# Substitutions in a minibinder against a Lachnospiraceae single-stranded DNA-binding protein

The target is a single-stranded DNA-binding protein from Lachnospiraceae.

Target sequence: MKLYVFVKGISEAGEADQNRIDLIGYICKQPLYRETPLGKEITDILIAVNRKHRKSDYLPAICWYSNARLAAGLPVGTKVRAMGMIQSRIYVKGDSERTAYEVSIREMEVIE

Starting binder: EEDESYYKFIFNVKKLKKAKELSGGIIEYDAEFQNIDLIVRAPEKFSSKFKSLSITSSSKDGDAPALKIED

A model of the two together, with the target as the first chain:
């Protein structure tokens, strides 16, 4: 699995590291609350973001702790504002390891 | 009809390696970005004189997805 970006701006970086995504989008799949083996509370969500010409991008995201509990109760269609960082995660499906890319949510709020 | 949903990003990458030219003048690069194998597509060739680069885009800036995950 690969992550592709189509960039509009490339410039000299002034800060040491940045990994930031800001978004407004719609929950488009039933959130999945779960606890990891280490006891961390997470909720998997899928966020739809609309583009021109009736196209959509779908952003897999992980909410943590209090954000996980908030997200767990959200119905499909809920509009959210969020910020976070892109991350990779290795998981096992069947007999193979796979890499997933997802937004790790740091802040989220329901809007409207 | 316009809708207010969007996403935008800023990623600081350590370096770009030229990978290949695509059609339409698009240049595709491999980027060193944390523990992620990131592929960067840009509308023009960049001189990579900088030690560290900030790459930015928005879901509203074009017809292609600004961020795409592929199997």
């Amino acid at each position: 699995m690969k992550l592709y970006v189509f960039v509009k701006g490339i410039s000299e970086a002034g800060e040491a590291d940045q990994n930031r995504i800001d978004l407004i989008g719609y929950i488009c799949k039933q959130p999945l609350y779960r606890e990891t083996p280490l006891g961390k509370e997470i909720t998997d969500i899928l966020i739809a973001v609309n583009r021109k010409h009736r196209k959509s991008d779908y952003l897999p995201a992980i909410c943590w702790y209090s954000n996980a509990r908030l997200a767990a109760g959200l119905p499909v269609g809920t509009k959210v504002r969020a910020m976070g960082m892109i991350q990779s995660r290795i998981y096992v499906k069947g007999d193979s390891e796979r890499t997933a890319y997802e937004v790790s949510i740091r802040e989220m709020e329901v809007i409207e | 009809e316009e809708d207010e949903s969007y996403y935008k990003f800023i990623f600081n990458v350590k370096k770009l390696k030229k990978a290949k030219e695509l059609s339409g003048g698009i240049i595709e690069y491999d980027a060193e970005f944390q523990n992620i194998d990131l592929i960067v597509r840009a509308p023009e060739k960049f001189s990579s004189k900088f030690k560290s680069l900030s790459i930015t885009s928005s879901s509203k800036d074009g017809d292609a997805p600004a961020l795409k995950i592929e199997d």

All structures and effects on binding are computed predictions, not measurements.

## Binder strand 1 and the hydrophobic contacts

F11Y is predicted to give a poorer binder than the starting design, which remains the current lead. Binder F11, in strand 1, lies against target V5, N19, I21 and I86, whereas tyrosine keeps only N19 and I86. The added hydroxyl probably suits this largely nonpolar site poorly.

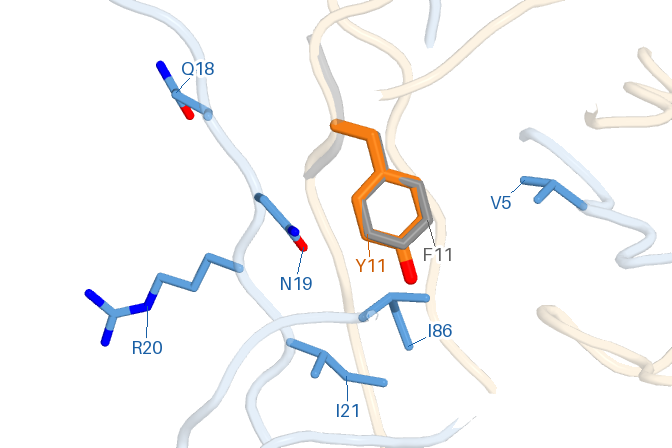
F11Y near target V5, N19, I21 and I86, with the old side chain gray, the new one orange and target residues blue. These views use one predicted model apiece and draw its polar contacts as dashes; the text goes by what most predictions agree on, which may be fewer bonds.

Applied to the current lead, L67W is predicted to be neutral for binding and is not kept. The strand 6 leucine contacts target L3, and tryptophan also reaches I21 and I86. Binder I69 meanwhile loses target P60, which may offset the extra packing.

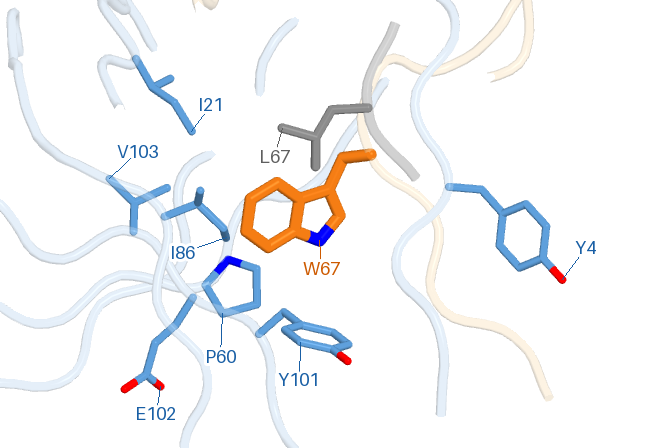
L67W near target I21, P60, I86 and Y101.

F11E/A66S sharply reduces predicted binding, and the variant cannot be placed reliably on the target. In the lead, binder loop residue A66 forms a backbone hydrogen bond with target F6. A charge in the nonpolar site of binder F11 is a plausible cause, although neither substitution is tested alone.

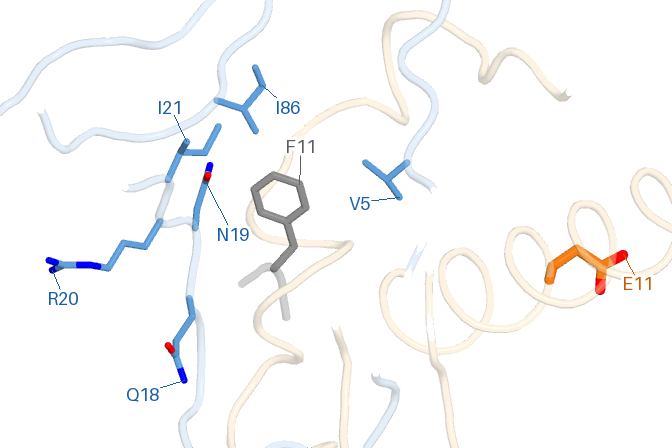
F11E overlaid on the earlier design's pose, near target V5, N19, I21 and I86.

The computed result for Y6W/I10D/L16W is much poorer binding, again without a dependable model of the complex. In the lead, binder Y6 and I10 pair through the backbone with target I24 and R20 and rest against I24 and Q18, while binder loop residue L16 only grazes target I10. Aspartate, a poor strand former, may disturb this pairing, or the tryptophans may be too bulky.

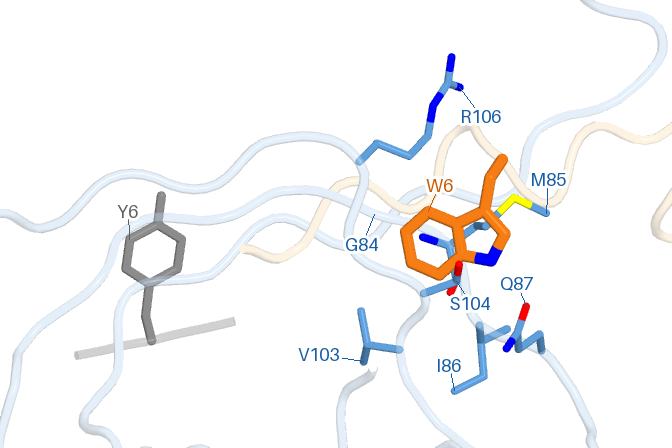
Y6W overlaid on the earlier design's pose, near target M85, I86, Q87 and V103.

D3K/F50L/D61E, all in loops, is expected to bind less well than the current lead. Binder position 3 loses its marginal contact with target Y26, L50 trades target E12 for V7 and I10, and binder E61 adds a backbone hydrogen bond to target K8. Binder F33, I36 and V40 lose packing against target I86, L3 and V5, respectively, which may outweigh the gains.

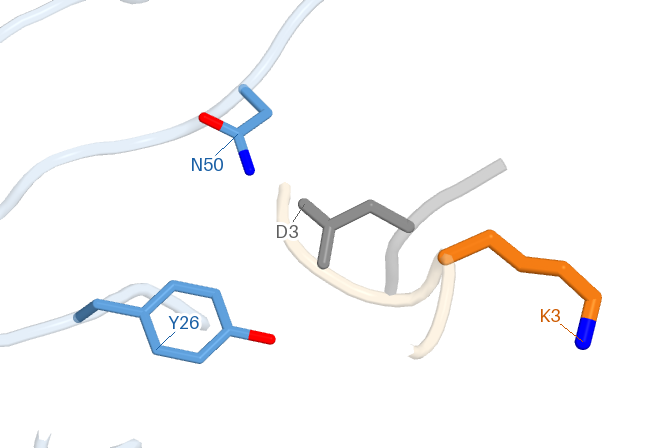
D3K near target Y26 and N50.

K8N is predicted to benefit binding, and this variant becomes the current lead. In binder strand 1, asparagine keeps the backbone pairing with target D22 but gives up the lysine's packing against it. Elsewhere, binder D37 gains a salt bridge with target K2, and binder Q34 loses its hydrogen bond to target N19. The local contacts do not explain why removing a lysine beside an aspartate should help.

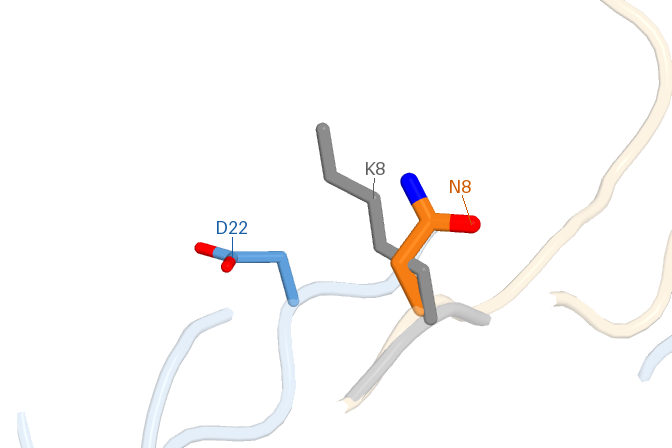
K8N beside target D22.

## Binder strands 5 and 1 and the loops

In the new lead, L53I/S59A reduces modelled binding. Binder L53, in strand 5, rests on target I10, which isoleucine hardly reaches, and loop position 59 has only marginal contacts either way. Binder I55 and S57 also lose packing against target I10 and V7, respectively, suggesting that strand 5 sits less snugly.

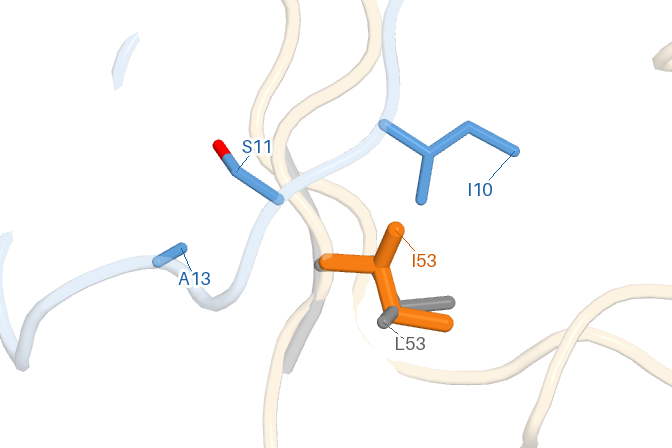
L53I near target I10, S11 and A13.

For N12S/I36L, the prediction is poorer binding. Serine in binder strand 1 keeps the backbone pairing with target Q18 but loses packing against it, and hydrogen-bonds to the backbone of Q18 instead of A16. The loop leucine exchanges target L3 for S88. Neighboring binder D37 loses its salt bridge with target K2 and its pairing with L3, which may contribute to the decline.

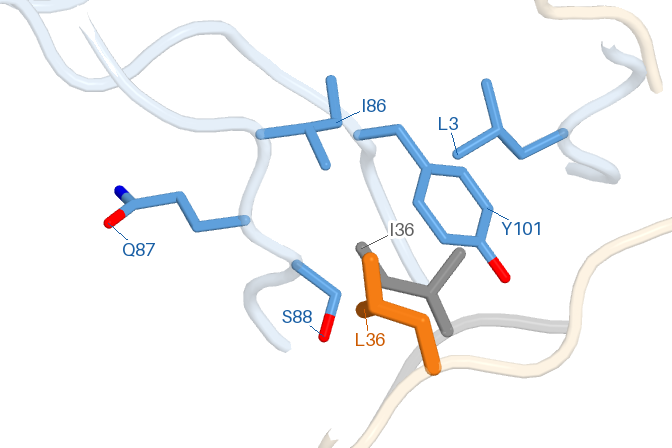
I36L near target L3, I86, Q87, S88 and Y101.

Y6Q/L53Y is predicted to give a better binder than the current lead, and both substitutions are carried forward with K8N. Binder Q6 retains backbone pairing with target I24 without the tyrosine's packing, and binder Y53 contacts target I10 as leucine did. Binder P65 gains contact with target D57. These small differences do not clearly explain the gain or assign it to either substitution.

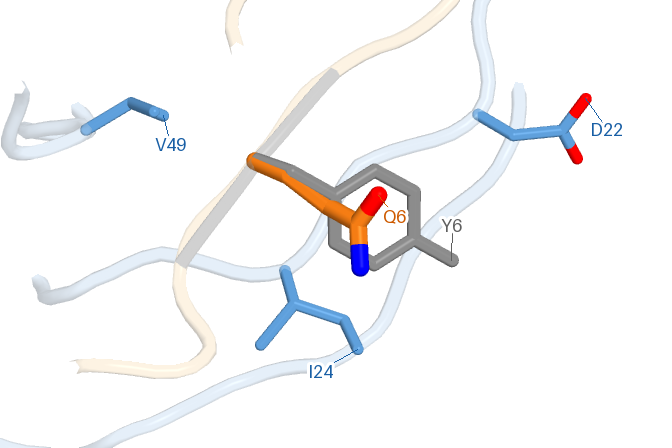
Y6Q near target D22, I24 and V49.

Applied to this lead, Q6Y/N8E/S57A is predicted to be detrimental. Tyrosine regains packing against target I24, but binder E8 brings a negative charge close to target D22. In strand 5, alanine loses the serine's hydrogen bond to the backbone of target F6 and its packing against V7. Repulsion and the missing hydroxyl are both plausible causes.

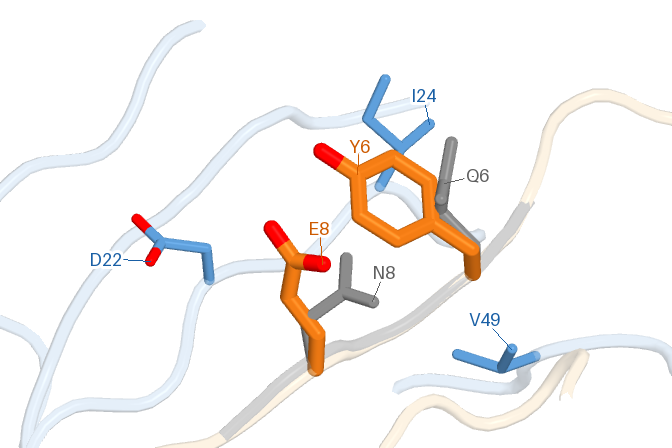
Q6Y and N8E near target D22, I24 and V49.

S54G greatly reduces computed binding. Glycine preserves the backbone pairing of binder strand 5 with target S11 but has no side chain to lay against A13. Binder F11 and V40 also lose target I21 and V7, respectively. Glycine's flexibility may destabilize the strand, which could explain so large an effect from so small a change.

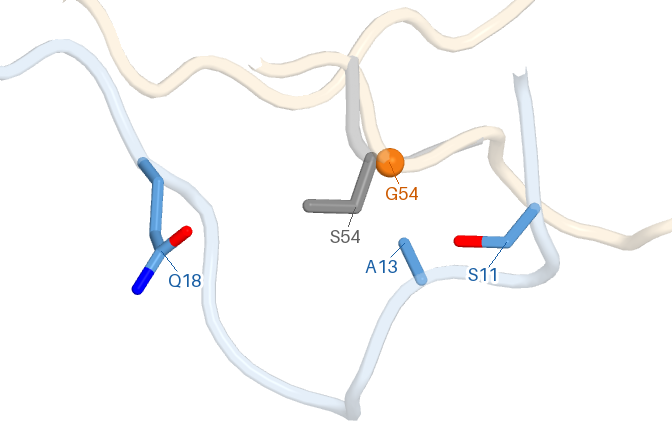
S54G near target S11, A13 and Q18.

## Contacts along the target's N-terminal segment

The expected result of L67I is poorer binding. Leucine in binder strand 6 sits against target L3, while isoleucine only brushes it and nearby residues. Because the larger tryptophan is tolerated here in an earlier background, branching next to the backbone is a likelier problem than size.

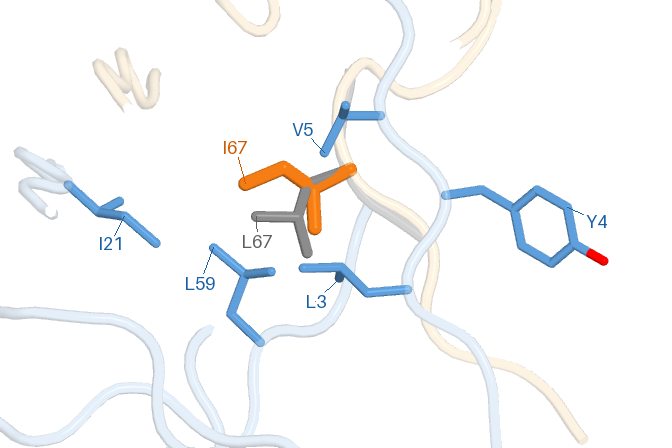
L67I near target L3, Y4, V5, I21 and L59.

F46L/S54A/D63G is predicted to be on par with the current lead and is not adopted. Each binder position keeps its contacts: L46 with target I10, A54 with target S11 and A13, and G63, through its backbone, with target R51. The contrast with S54G suggests that a methyl group suffices at position 54, although the accompanying substitutions could mask a cost.

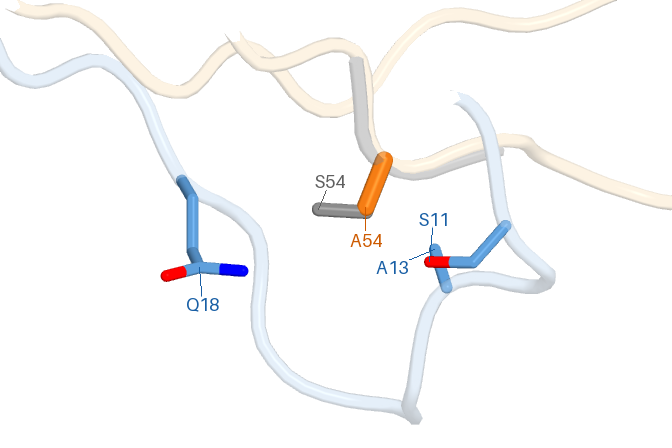
S54A near target S11, A13 and Q18.

D61N/I69V is predicted to be strongly detrimental to binding. Binder N61 still contacts target K8, whereas the shorter valine in strand 6 keeps target M1 and Y101 but loses P60. Binder F11 also loses target I21. The P60 contact disappears in the neutral L67W variant too, so its loss alone is unlikely to explain the drop.

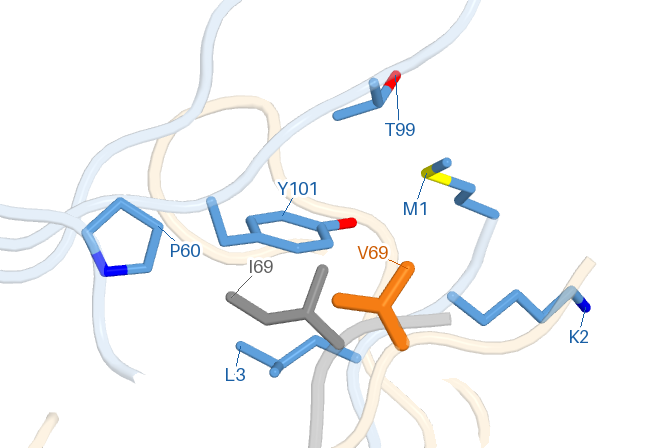
I69V near target M1, P60 and Y101.

## The paired strands and the surface around target F6 and D57

In this binder, Y7A/R41E/F50P severely reduces predicted binding and leaves its placement uncertain. In the lead, binder Y7 contacts target L23, V49, D57 and L59, binder R41 in strand 4 lies along target Y4 and F6, and binder F50 meets target E12. Alanine removes a ring, glutamate reverses a charge and proline constrains a loop, so any of them could contribute.

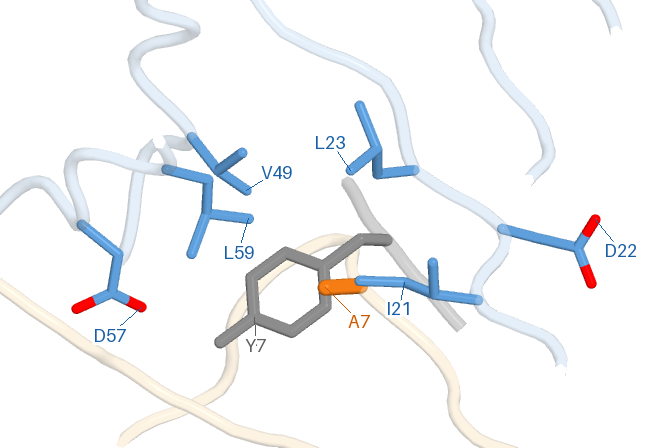
Y7A overlaid on the earlier design's pose, near target L23, V49, D57 and L59.

For S48I/I55L/A64L, the modelled result is improved binding, and the variant becomes the current lead. Binder loop residue L64 packs against target F6, which alanine only grazed. Binder L55 keeps target V7 and I10, and position 48 makes no lasting contact before or after. Binder F11, F46 and K60 gain contacts with target V5, G9 and K8, respectively. Fuller nonpolar packing may explain the gain, but no substitution is isolated.

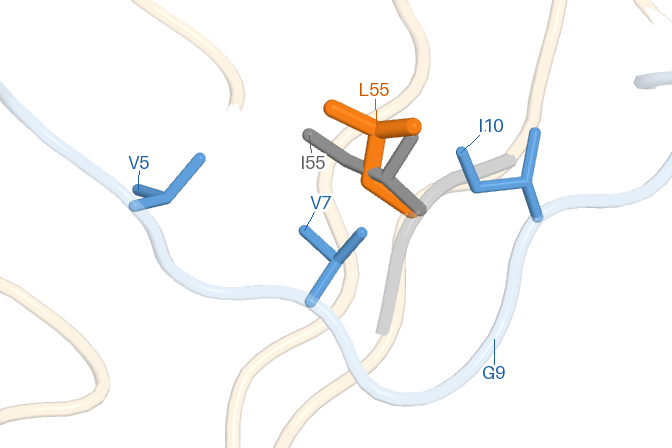
I55L near target V5, V7, G9 and I10.

E70R is expected to give a far poorer binder than the current lead. Binder E70 pairs through the backbone with target K2 and lies against target Y4, while arginine holds no stable contact. Binder D37 also loses its salt bridge with K2. A positive charge near this target lysine probably disfavors pairing at the end of strand 6.

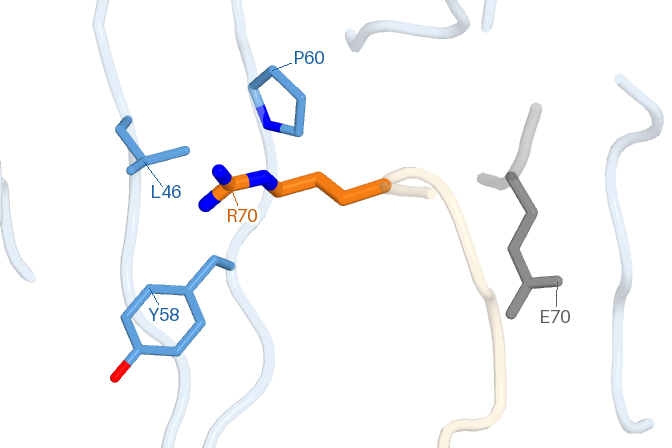
E70R with the old binder overlaid on the new pose, near target L46, Y58 and P60.

Applied to the same lead, Y7L is predicted to weaken binding. The strand 1 tyrosine spans target L23, V49, D57 and L59 and hydrogen-bonds to D57, whereas leucine contacts only I21 and L59. Binder S5 also loses packing against target Y26 and V49. The site appears to favor tyrosine's reach and polar tip over a purely aliphatic side chain.

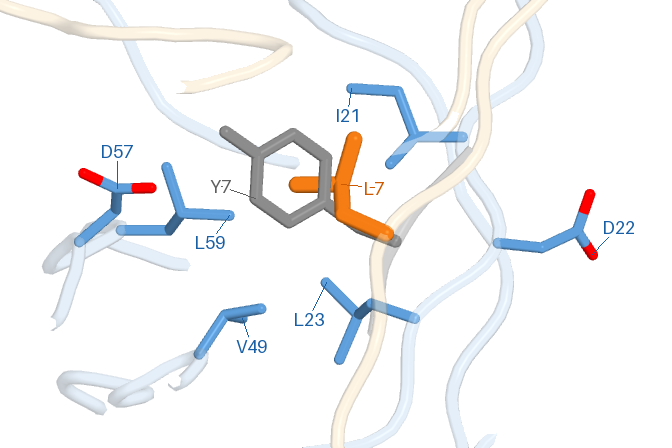
Y7L near target I21, L23, V49, D57 and L59.

## The interface as a whole

The best design carries Y6Q/K8N/S48I/L53Y/I55L/A64L. It is predicted to bind far better than the starting binder, and its interface is modelled with confidence.

Final binder: EEDESQYNFIFNVKKLKKAKELSGGIIEYDAEFQNIDLIVRAPEKFSIKFKSYSLTSSSKDGDLPALKIED

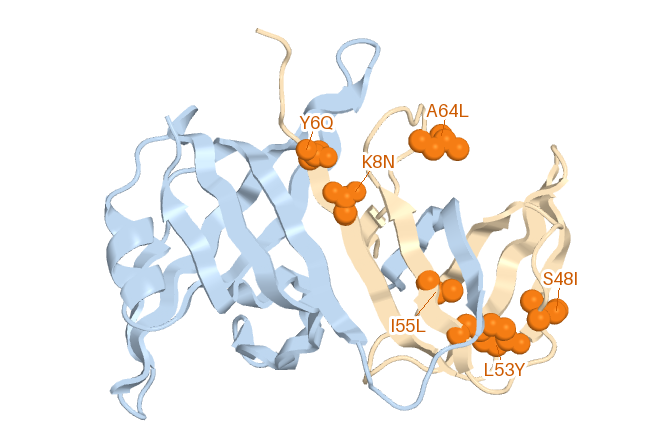
The final complex, with the target pale blue, the binder pale orange and side chains that differ from the start as orange spheres.

The predictions favor a binder that pairs its strands with the target's: strand 1 along target Q18 to I24, and strands 4, 5 and 6 along target K2 to A13. Nonpolar side chains support this pairing. The favored binder residues include F11 against target V5, I21 and I86, leucine or tryptophan at 67 against target L3, and Y7 with its hydrogen bond to target D57. Combined substitutions also point, less directly, to binder I36 and I69 near target Y101, Y53 and L55 on target I10, and L64 on target F6.

Among polar binder positions, the predictions favor neutral asparagine at 8 beside target D22, glutamate at 70 beside target K2, and serine, or possibly alanine, at 54. They disfavor added polarity at binder position 11, a smaller side chain at 7, glycine at 54, isoleucine at 67 and arginine at 70.